A phenylalanine, set in a helix among lysines and arginines, marks this site on the Acidobacteriota transcriptional regulator MraZ.

Target sequence, possibly a single domain: MMDRLRGSAETTVDDKGRFKVPAVFRDPVEGTYGTEFFLTSISGSDVLIYPMPVWNAIEEKLAQLPAVHRARTKFLERVNTFGQVARMDAQGRLIVPSLLRDVAAIQGEALVLGQTDHLVLVDRERHLAALKGSTFTAEDYDELARHLV

Starting 70-residue minibinder: STFPPGDNGFGQVMTYMRQATLDDVKRAIAEGSPELPQLEKEMEQALKLAAQDDPQFAQDFRDFYLEEIQ

Co-folded model of the target and the binder:
Amino acid sequence: MMDRLRGSAETTVDDKGRFKVPAVFRDPVEGTYGTEFFLTSISGSDVLIYPMPVWNAIEEKLAQLPAVHRARTKFLERVNTFGQVARMDAQGRLIVPSLLRDVAAIQGEALVLGQTDHLVLVDRERHLAALKGSTFTAEDYDELARHLV
Amino acid sequence: STFPPGDNGFGQVMTYMRQATLDDVKRAIAEGSPELPQLEKEMEQALKLAAQDDPQFAQDFRDFYLEEIQ
């Protein structure tokens, strides 16, 4: 039983793509999963930070899916294009891989978000602006209500 | 298992794969591709796999897909 990663915390990404994993996430993640991560993106603008055991389990499940070859191939090609294994150092820092750093354009103030079993790194101002511009519609609320019952 | 689909890393991957399959179907329709029947079969299988934990979500997605294609 692992507590779900949730909430957010601030960090700063330097000009070499290095950032400190906030302590609120670092200790639970390191204790449960260790210090190796797969950093990638699906969108190209958010950095997905998968603990390596979580990513290994995802890959194993994908390998077992029957007959979804096209979607799986496209997904794996995309995440392996952007992605690399990274190790958190003794100070709790990770480095965003260079290609992903160029594409995601995250430098300076950032947020680390908890997403149950992984983390997401986002540009602080861009993310907060997106939230202000995205309000729940009646359609969004109806869709959410259908899945909560 | 009361946990909504798509809330963890694997769920997010399945959501991406579902959308990518739908986008391929939309493109094949727009281009008049002869591969459309095969792409539709792959989409149906992807929906079954994504919805194994939540049959109602699978039904809602199928309804949404029919509106988007038709």
């Amino acid at each position: 039983m692992m507590d779900r990663l949730r909430g957010s915390a601030e960090t700063t990404v330097d000009d070499k793509g290095r950032f400190k994993v906030p302590a609120v996430f670092r200790d639970p993640v390191e204790g449960t999963y260790g210090t190796e991560f797969f950093l990638t993106s699906i969108s190209g603008s958010d950095v997905l930070i998968y603990p390596m055991p979580v990513w290994n389990a995802i890959e194993e499940k994908l390998a077992q899916l029957p007959a979804v070859h096209r979607a799986r191939t496209k997904f794996l090609e995309r995440v392996n294009t952007f992605g690399q294994v990274a190790r958190m150092d003794a100070q709790g820092r990770l480095i965003v891989p260079s290609l992903l750093r160029d594409v995601a354009a995250i430098q300076g103030e950032a947020l680390v978000l908890g997403q149950t079993d992984h983390l997401v790194l986002v540009d602080r101002e861009r993310h907060l602006a997106a939230l202000k511009g995205s309000t729940f519609t009646a359609e969004d609320y109806d869709e959410l209500a259908r899945h909560l019952v | 298992s009361t946990f909504p689909p798509g809330d963890n890393g694997f769920g997010q991957v399945m959501t991406y794969m579902r959308q990518a399959t739908l986008d391929d179907v939309k493109r094949a329709i727009a281009e008049g591709s002869p591969e459309l029947p095969q792409l539709e079969k792959e989409m149906e299988q992807a929906l079954k796999l994504a919805a194994q934990d939540d049959p109602q979500f699978a039904q809602d997605f199928r309804d949404f897909y029919l509106e988007e294609i038709q």

Nothing here is measured; every structure and outcome comes from computer prediction.

The binder meets the target through an N-terminal loop and two helices, with V13 and Y16 of helix 1 resting on that phenylalanine, target F75. Each round makes substitutions in the incumbent, the best binder so far.

## Round 1

Problem: Does D7E+A20D help or hurt predicted binding?

Solution: It helps. In helix 1, A20 has no steady partner, whereas D20 forms a salt bridge with target K74, and an unfavorable approach between binder R27 and K74 disappears. In the loop, E7 only grazes the target, losing D7's backbone hydrogen bond to target T116, but binder G6 gains one. Better charge pairing plausibly explains the gain, though neither substitution is tested alone. Both enter the incumbent.

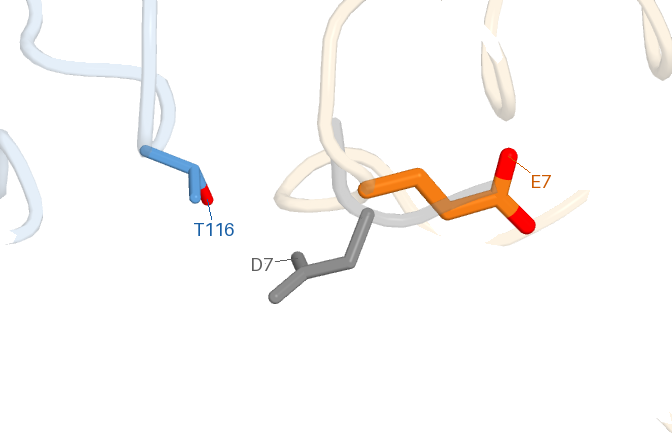
D7E beside target T116, with the old side chain gray, the new one orange and target residues blue. In every panel, a dashed line is a polar contact in that particular model; the description keeps to bonds found in a majority of the models.

## Round 2

Problem: True or false: Q12R+M17L is predicted to bind less tightly than the incumbent?

Solution: True, by far, and the incumbent stays. In helix 1, Q12 hydrogen-bonds to target H118, while M17 nestles among target L62, A71, R72 and F75. Arginine adds length and charge, and leucine is shorter and branched. The variant cannot be placed reliably, so any explanation is an inference from the incumbent's contacts.

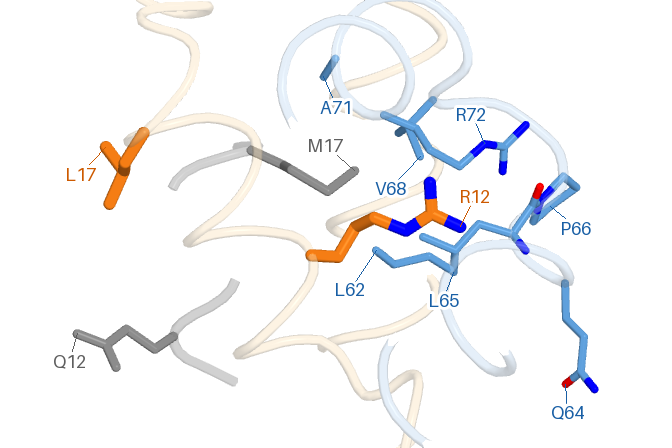
Q12R+M17L overlaid on the incumbent's pose, with target L62, A71 and R72.

## Round 3

Problem: Briefly, what does Y16F+M17N do to modelled binding?

Solution: It impairs it severely, leaving no trustworthy pose. Y16, against target I42, loses only its hydroxyl. Asparagine puts a short polar group in M17's largely nonpolar pocket, perhaps the costlier change. The pair is dropped.

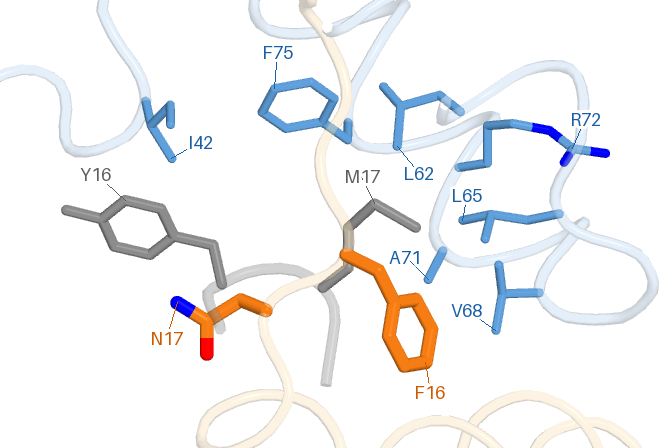
Y16F+M17N overlaid on the incumbent's pose, with target I42, L62 and F75.

## Round 4

Problem: Would swapping the incumbent for N8S+M17Y improve our predicted hit?

Solution: No, it is a major setback, with uncertain docking. Serine shortens loop residue N8, which leans on target T116. Tyrosine's rigid ring may not fit where flexible methionine does. Neither is kept.

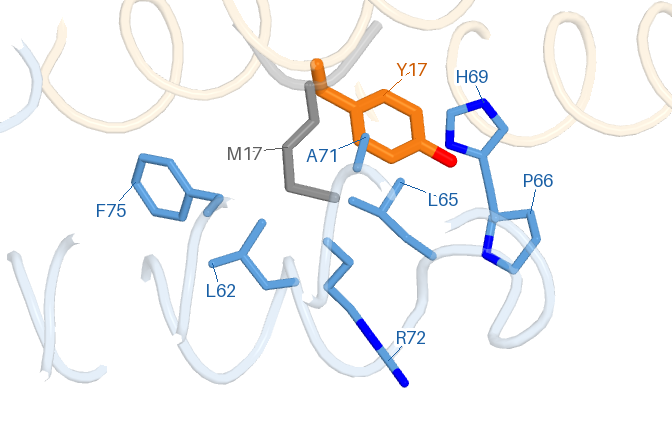
M17Y with target L62, A71, R72 and F75.

## Round 5

Problem: Is Q12N+D24L expected to be a stronger binder than the incumbent?

Solution: No, much weaker, with no dependable placement. Asparagine keeps Q12's amide but may fall short of target H118. Leucine cannot make the salt bridge from helix 1's D24 to target K74. The incumbent stands.

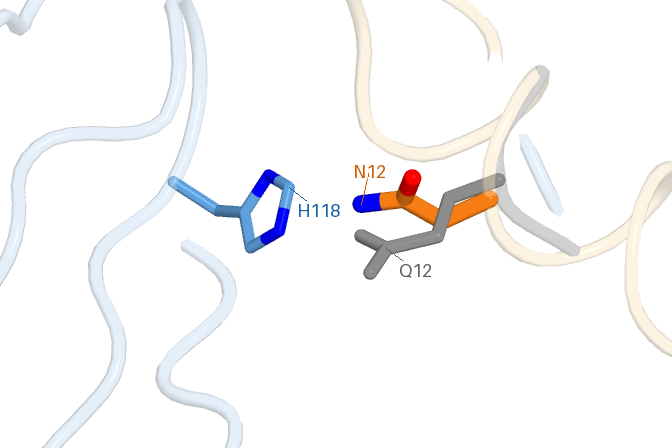
Q12N beside target H118.

## Round 6

Problem: What does E42Y+Q45I do to computed affinity?

Solution: It lowers it sharply, and the pose becomes doubtful. In helix 2, E42 lies against target R70 and Q45 against target A67. Tyrosine removes a negative charge near the arginine, and isoleucine branches close to the backbone, so either could disturb the fit. Both are discarded.

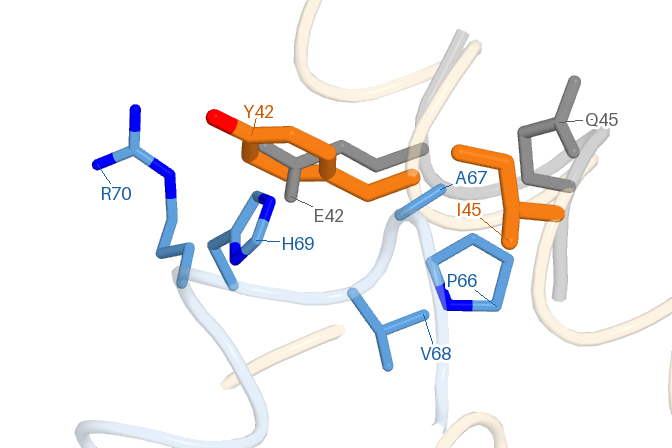
E42Y+Q45I overlaid on the incumbent's pose, with target A67 and R70.

## Round 7

Problem: Does D24E+E35W help or hurt in the prediction?

Solution: It hurts badly, and no clear binding mode emerges. Glutamate keeps D24's charge but may reach target K74 at a poorer angle. Tryptophan cannot replace the salt bridge from helix 2's E35 to target R70. The incumbent remains.

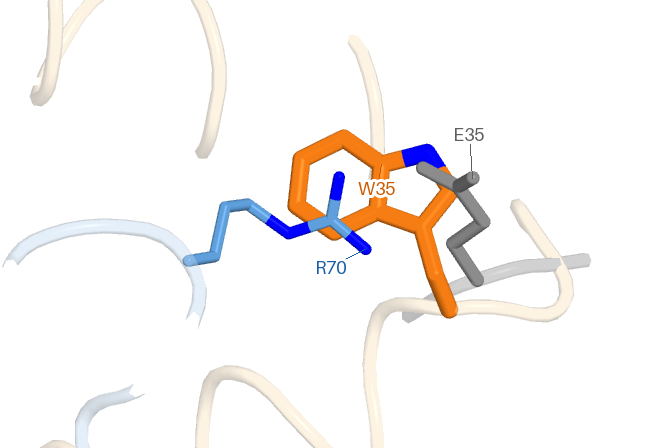
E35W overlaid on the incumbent's pose, beside target R70.

## Round 8

Problem: True or false: M17L+Q45E is modelled as binding less tightly than the incumbent?

Solution: True, far less, and it is set aside without a reliable pose. Q45E adds charge beside nonpolar target A67. M17L fares poorly with a second partner, suggesting that the pocket prefers methionine's long, unbranched chain, though this is not proof.

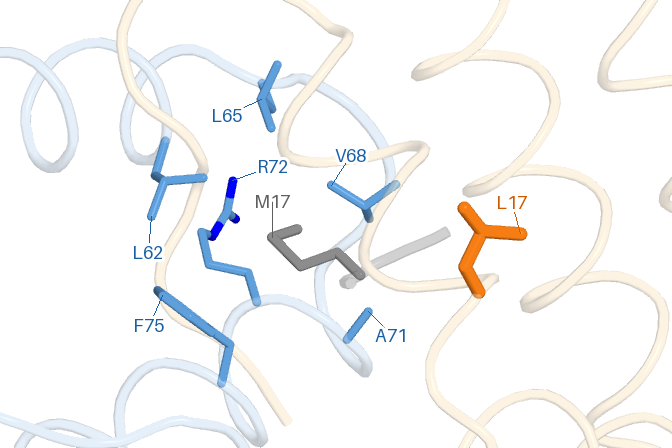
M17L overlaid on the incumbent's pose, with target L62, A71, R72 and F75.

## Round 9

Problem: Briefly, how does Q12I+L39Y affect expected binding?

Solution: It impairs it greatly, leaving the docking unresolved. Isoleucine's side chain cannot hydrogen-bond to target H118, and tyrosine may crowd target R70 where helix 2's L39 rests. Like arginine and asparagine, isoleucine may simply lack glutamine's combination of reach and neutral polarity. Nothing carries forward.

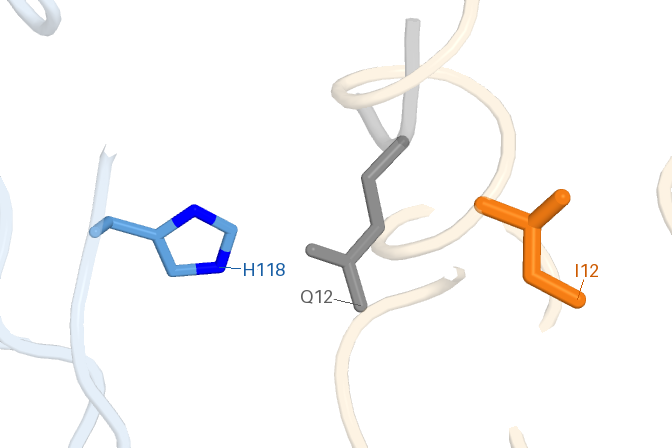
Q12I beside target H118.

## Round 10

Problem: Would replacing the incumbent with G9M+F10L improve the predicted hit?

Solution: No, it is a large setback with no convincing pose. In helix 1, G9's backbone hydrogen-bonds to target D117, a close approach that a side chain could obstruct. Leucine also offers less surface than F10's ring, which covers target I58 and K61. The incumbent holds.

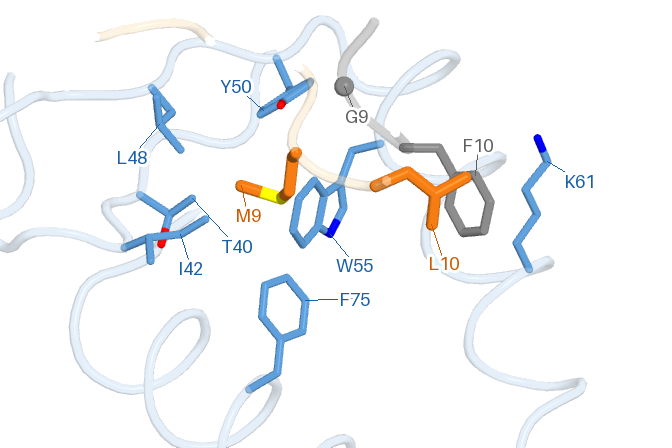
G9M+F10L with target I42, Y50, K61 and F75.

## Round 11

Problem: Is D20E+T21K a stronger binder than the incumbent in the model?

Solution: No, far weaker, and its position is uncertain. Lengthening D20 may misalign its salt bridge to target K74. Its helix neighbor T21 just brushes target A71, but lysine brings positive charge toward an already basic patch. Neither is retained.

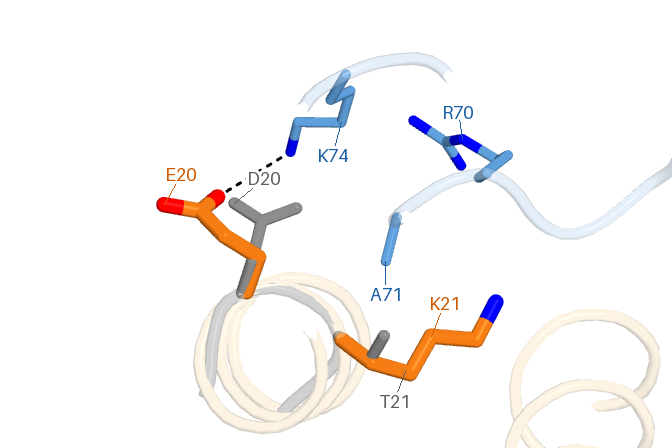
D20E+T21K with target R70, A71 and K74.

## Round 12

Problem: What does P5I+T21S do to predicted affinity?

Solution: It lowers it steeply, with no credible pose, so the incumbent stays. Loop residue P5 hardly meets target Q115, and T21 hardly meets target A71, so contacts do not explain the loss. Proline may help hold the loop's shape.

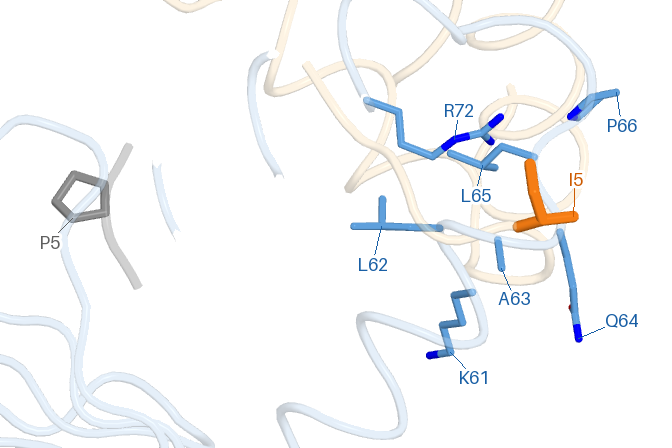
P5I overlaid on the incumbent's pose, with target K61, L62, L65 and P66.

## Round 13

Problem: Does E35N+Q45R help or hurt computed binding?

Solution: It hurts greatly, and the placement is unreliable. Asparagine, like tryptophan, removes the charge that pairs E35 with target R70. Arginine adds bulk and positive charge beside target A67. The pair is rejected.

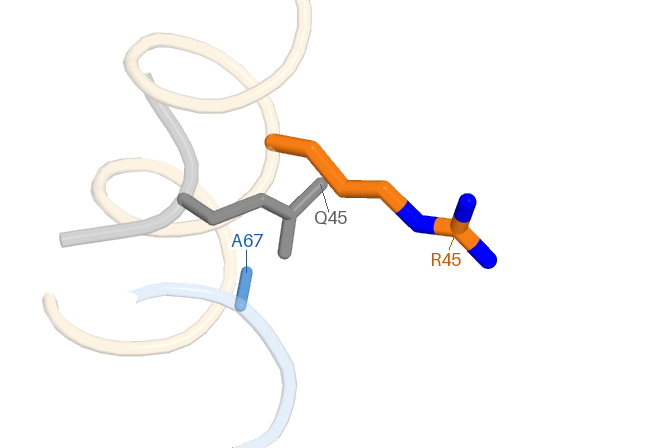
Q45R overlaid on the incumbent's pose, beside target A67.

## Round 14

Problem: True or false: E7L+D24E is expected to bind less tightly than the incumbent?

Solution: True, much less, with no settled pose. Leucine makes loop position 7 greasy where E7 only skims target Q115 and T116. D24E recurs, hinting that aspartate's length matters for target K74 as well as its charge. The incumbent is unchanged.

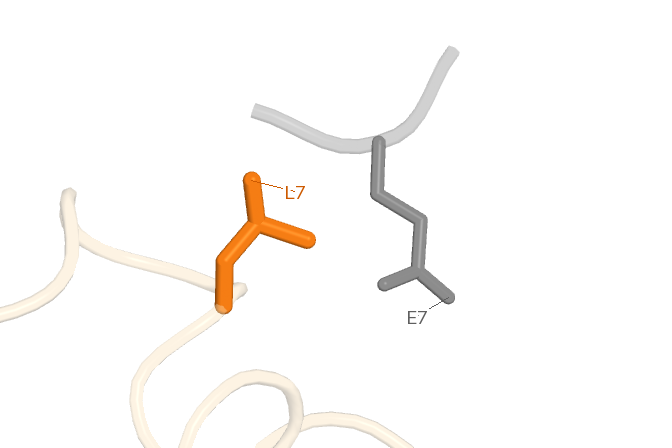
E7L overlaid on the incumbent's pose, with no target residue near enough to draw.

## Round 15

Problem: Briefly, what does M14Y+Q45L do to modelled binding?

Solution: It impairs it severely, and the docking is doubtful. Tyrosine may be too bulky where helix 1's M14 meets target L65. Leucine removes Q45's amide beside target A67. Nonpolar, acidic and basic replacements of Q45 all accompany losses, but always with a partner substitution. Neither change survives.

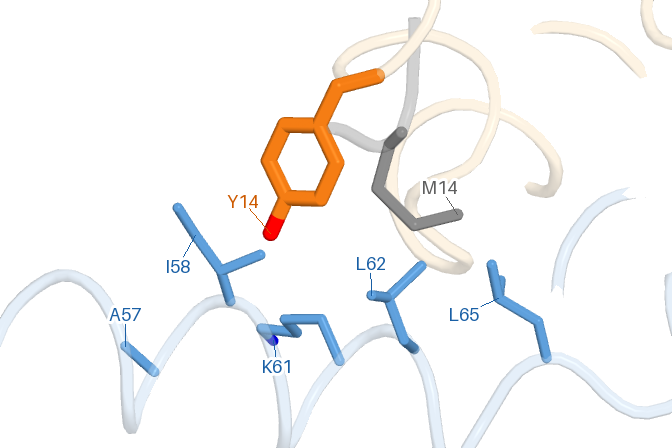
M14Y with target I58, K61, L62 and L65.

## Round 16

Problem: Would swapping the incumbent for T2K+A46L improve our predicted hit?

Solution: Yes, it is a large improvement, and both substitutions are kept. In helix 2, A46 scarcely reaches target V68, whereas L46 packs against target L65 and H69. In the loop, T2 has no steady partner and K2 only grazes target D3.

The pose also shifts. Binder F3 gains packing against target D3, R4 and T116, while binder G6 loses its hydrogen bond to T116 and binder F10 leaves target I58. Leucine filling space that alanine leaves empty is a plausible cause, but its share cannot be separated from lysine's.

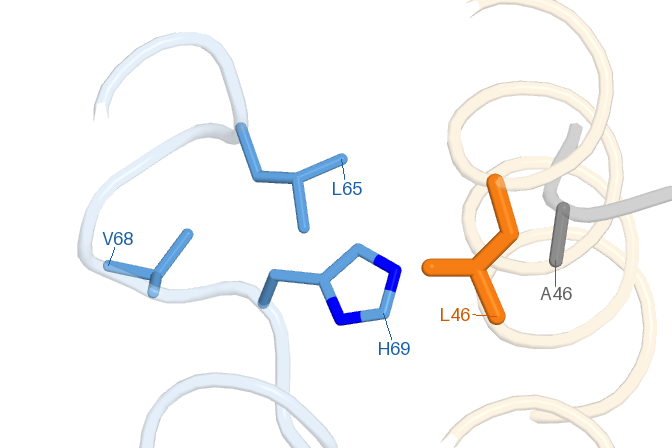
A46L with target L65, V68 and H69.

## What the target wants

The best design overall is T2K+D7E+A20D+A46L, predicted to bind far better than the start, with a confidently modelled interface.

Final sequence: SKFPPGENGFGQVMTYMRQDTLDDVKRAIAEGSPELPQLEKEMEQLLKLAAQDDPQFAQDFRDFYLEEIQ

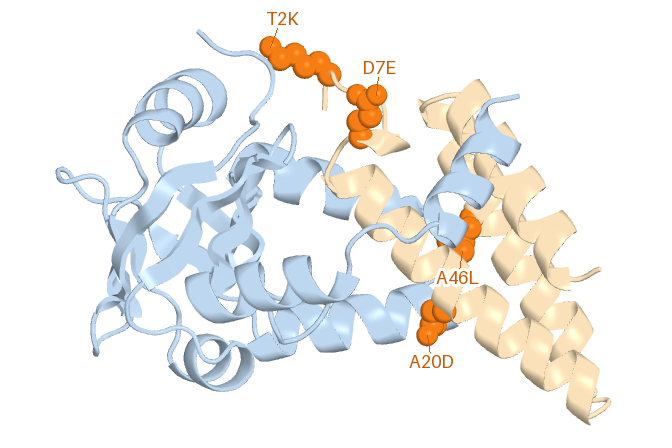
The final complex, with the target pale blue, the binder pale orange and side chains that differ from the start as orange spheres.

The predictions favor a nonpolar center. Binder V13, Y16 and M17 cover target I42, L62, A71 and F75, with methionine apparently the best fit of those tried at 17. Leucines at binder positions 46 and 49 cover target L65.

Around that center, they favor acids facing the target's basic residues: binder D20 and D24 for K74, E35 for R70, D53 for K61 and E7 for R4. The target's loop and strand edge suits aromatic F3 against T116, compact G9 bonding through its backbone to D117, and Q12's amide reaching Q115 and H118.

The predictions discourage replacing Q12, M17 or Q45, enlarging G9, neutralizing or lengthening the acids facing K74, and removing E35's charge. Because every round changes two residues, each of these single-position lessons remains an inference.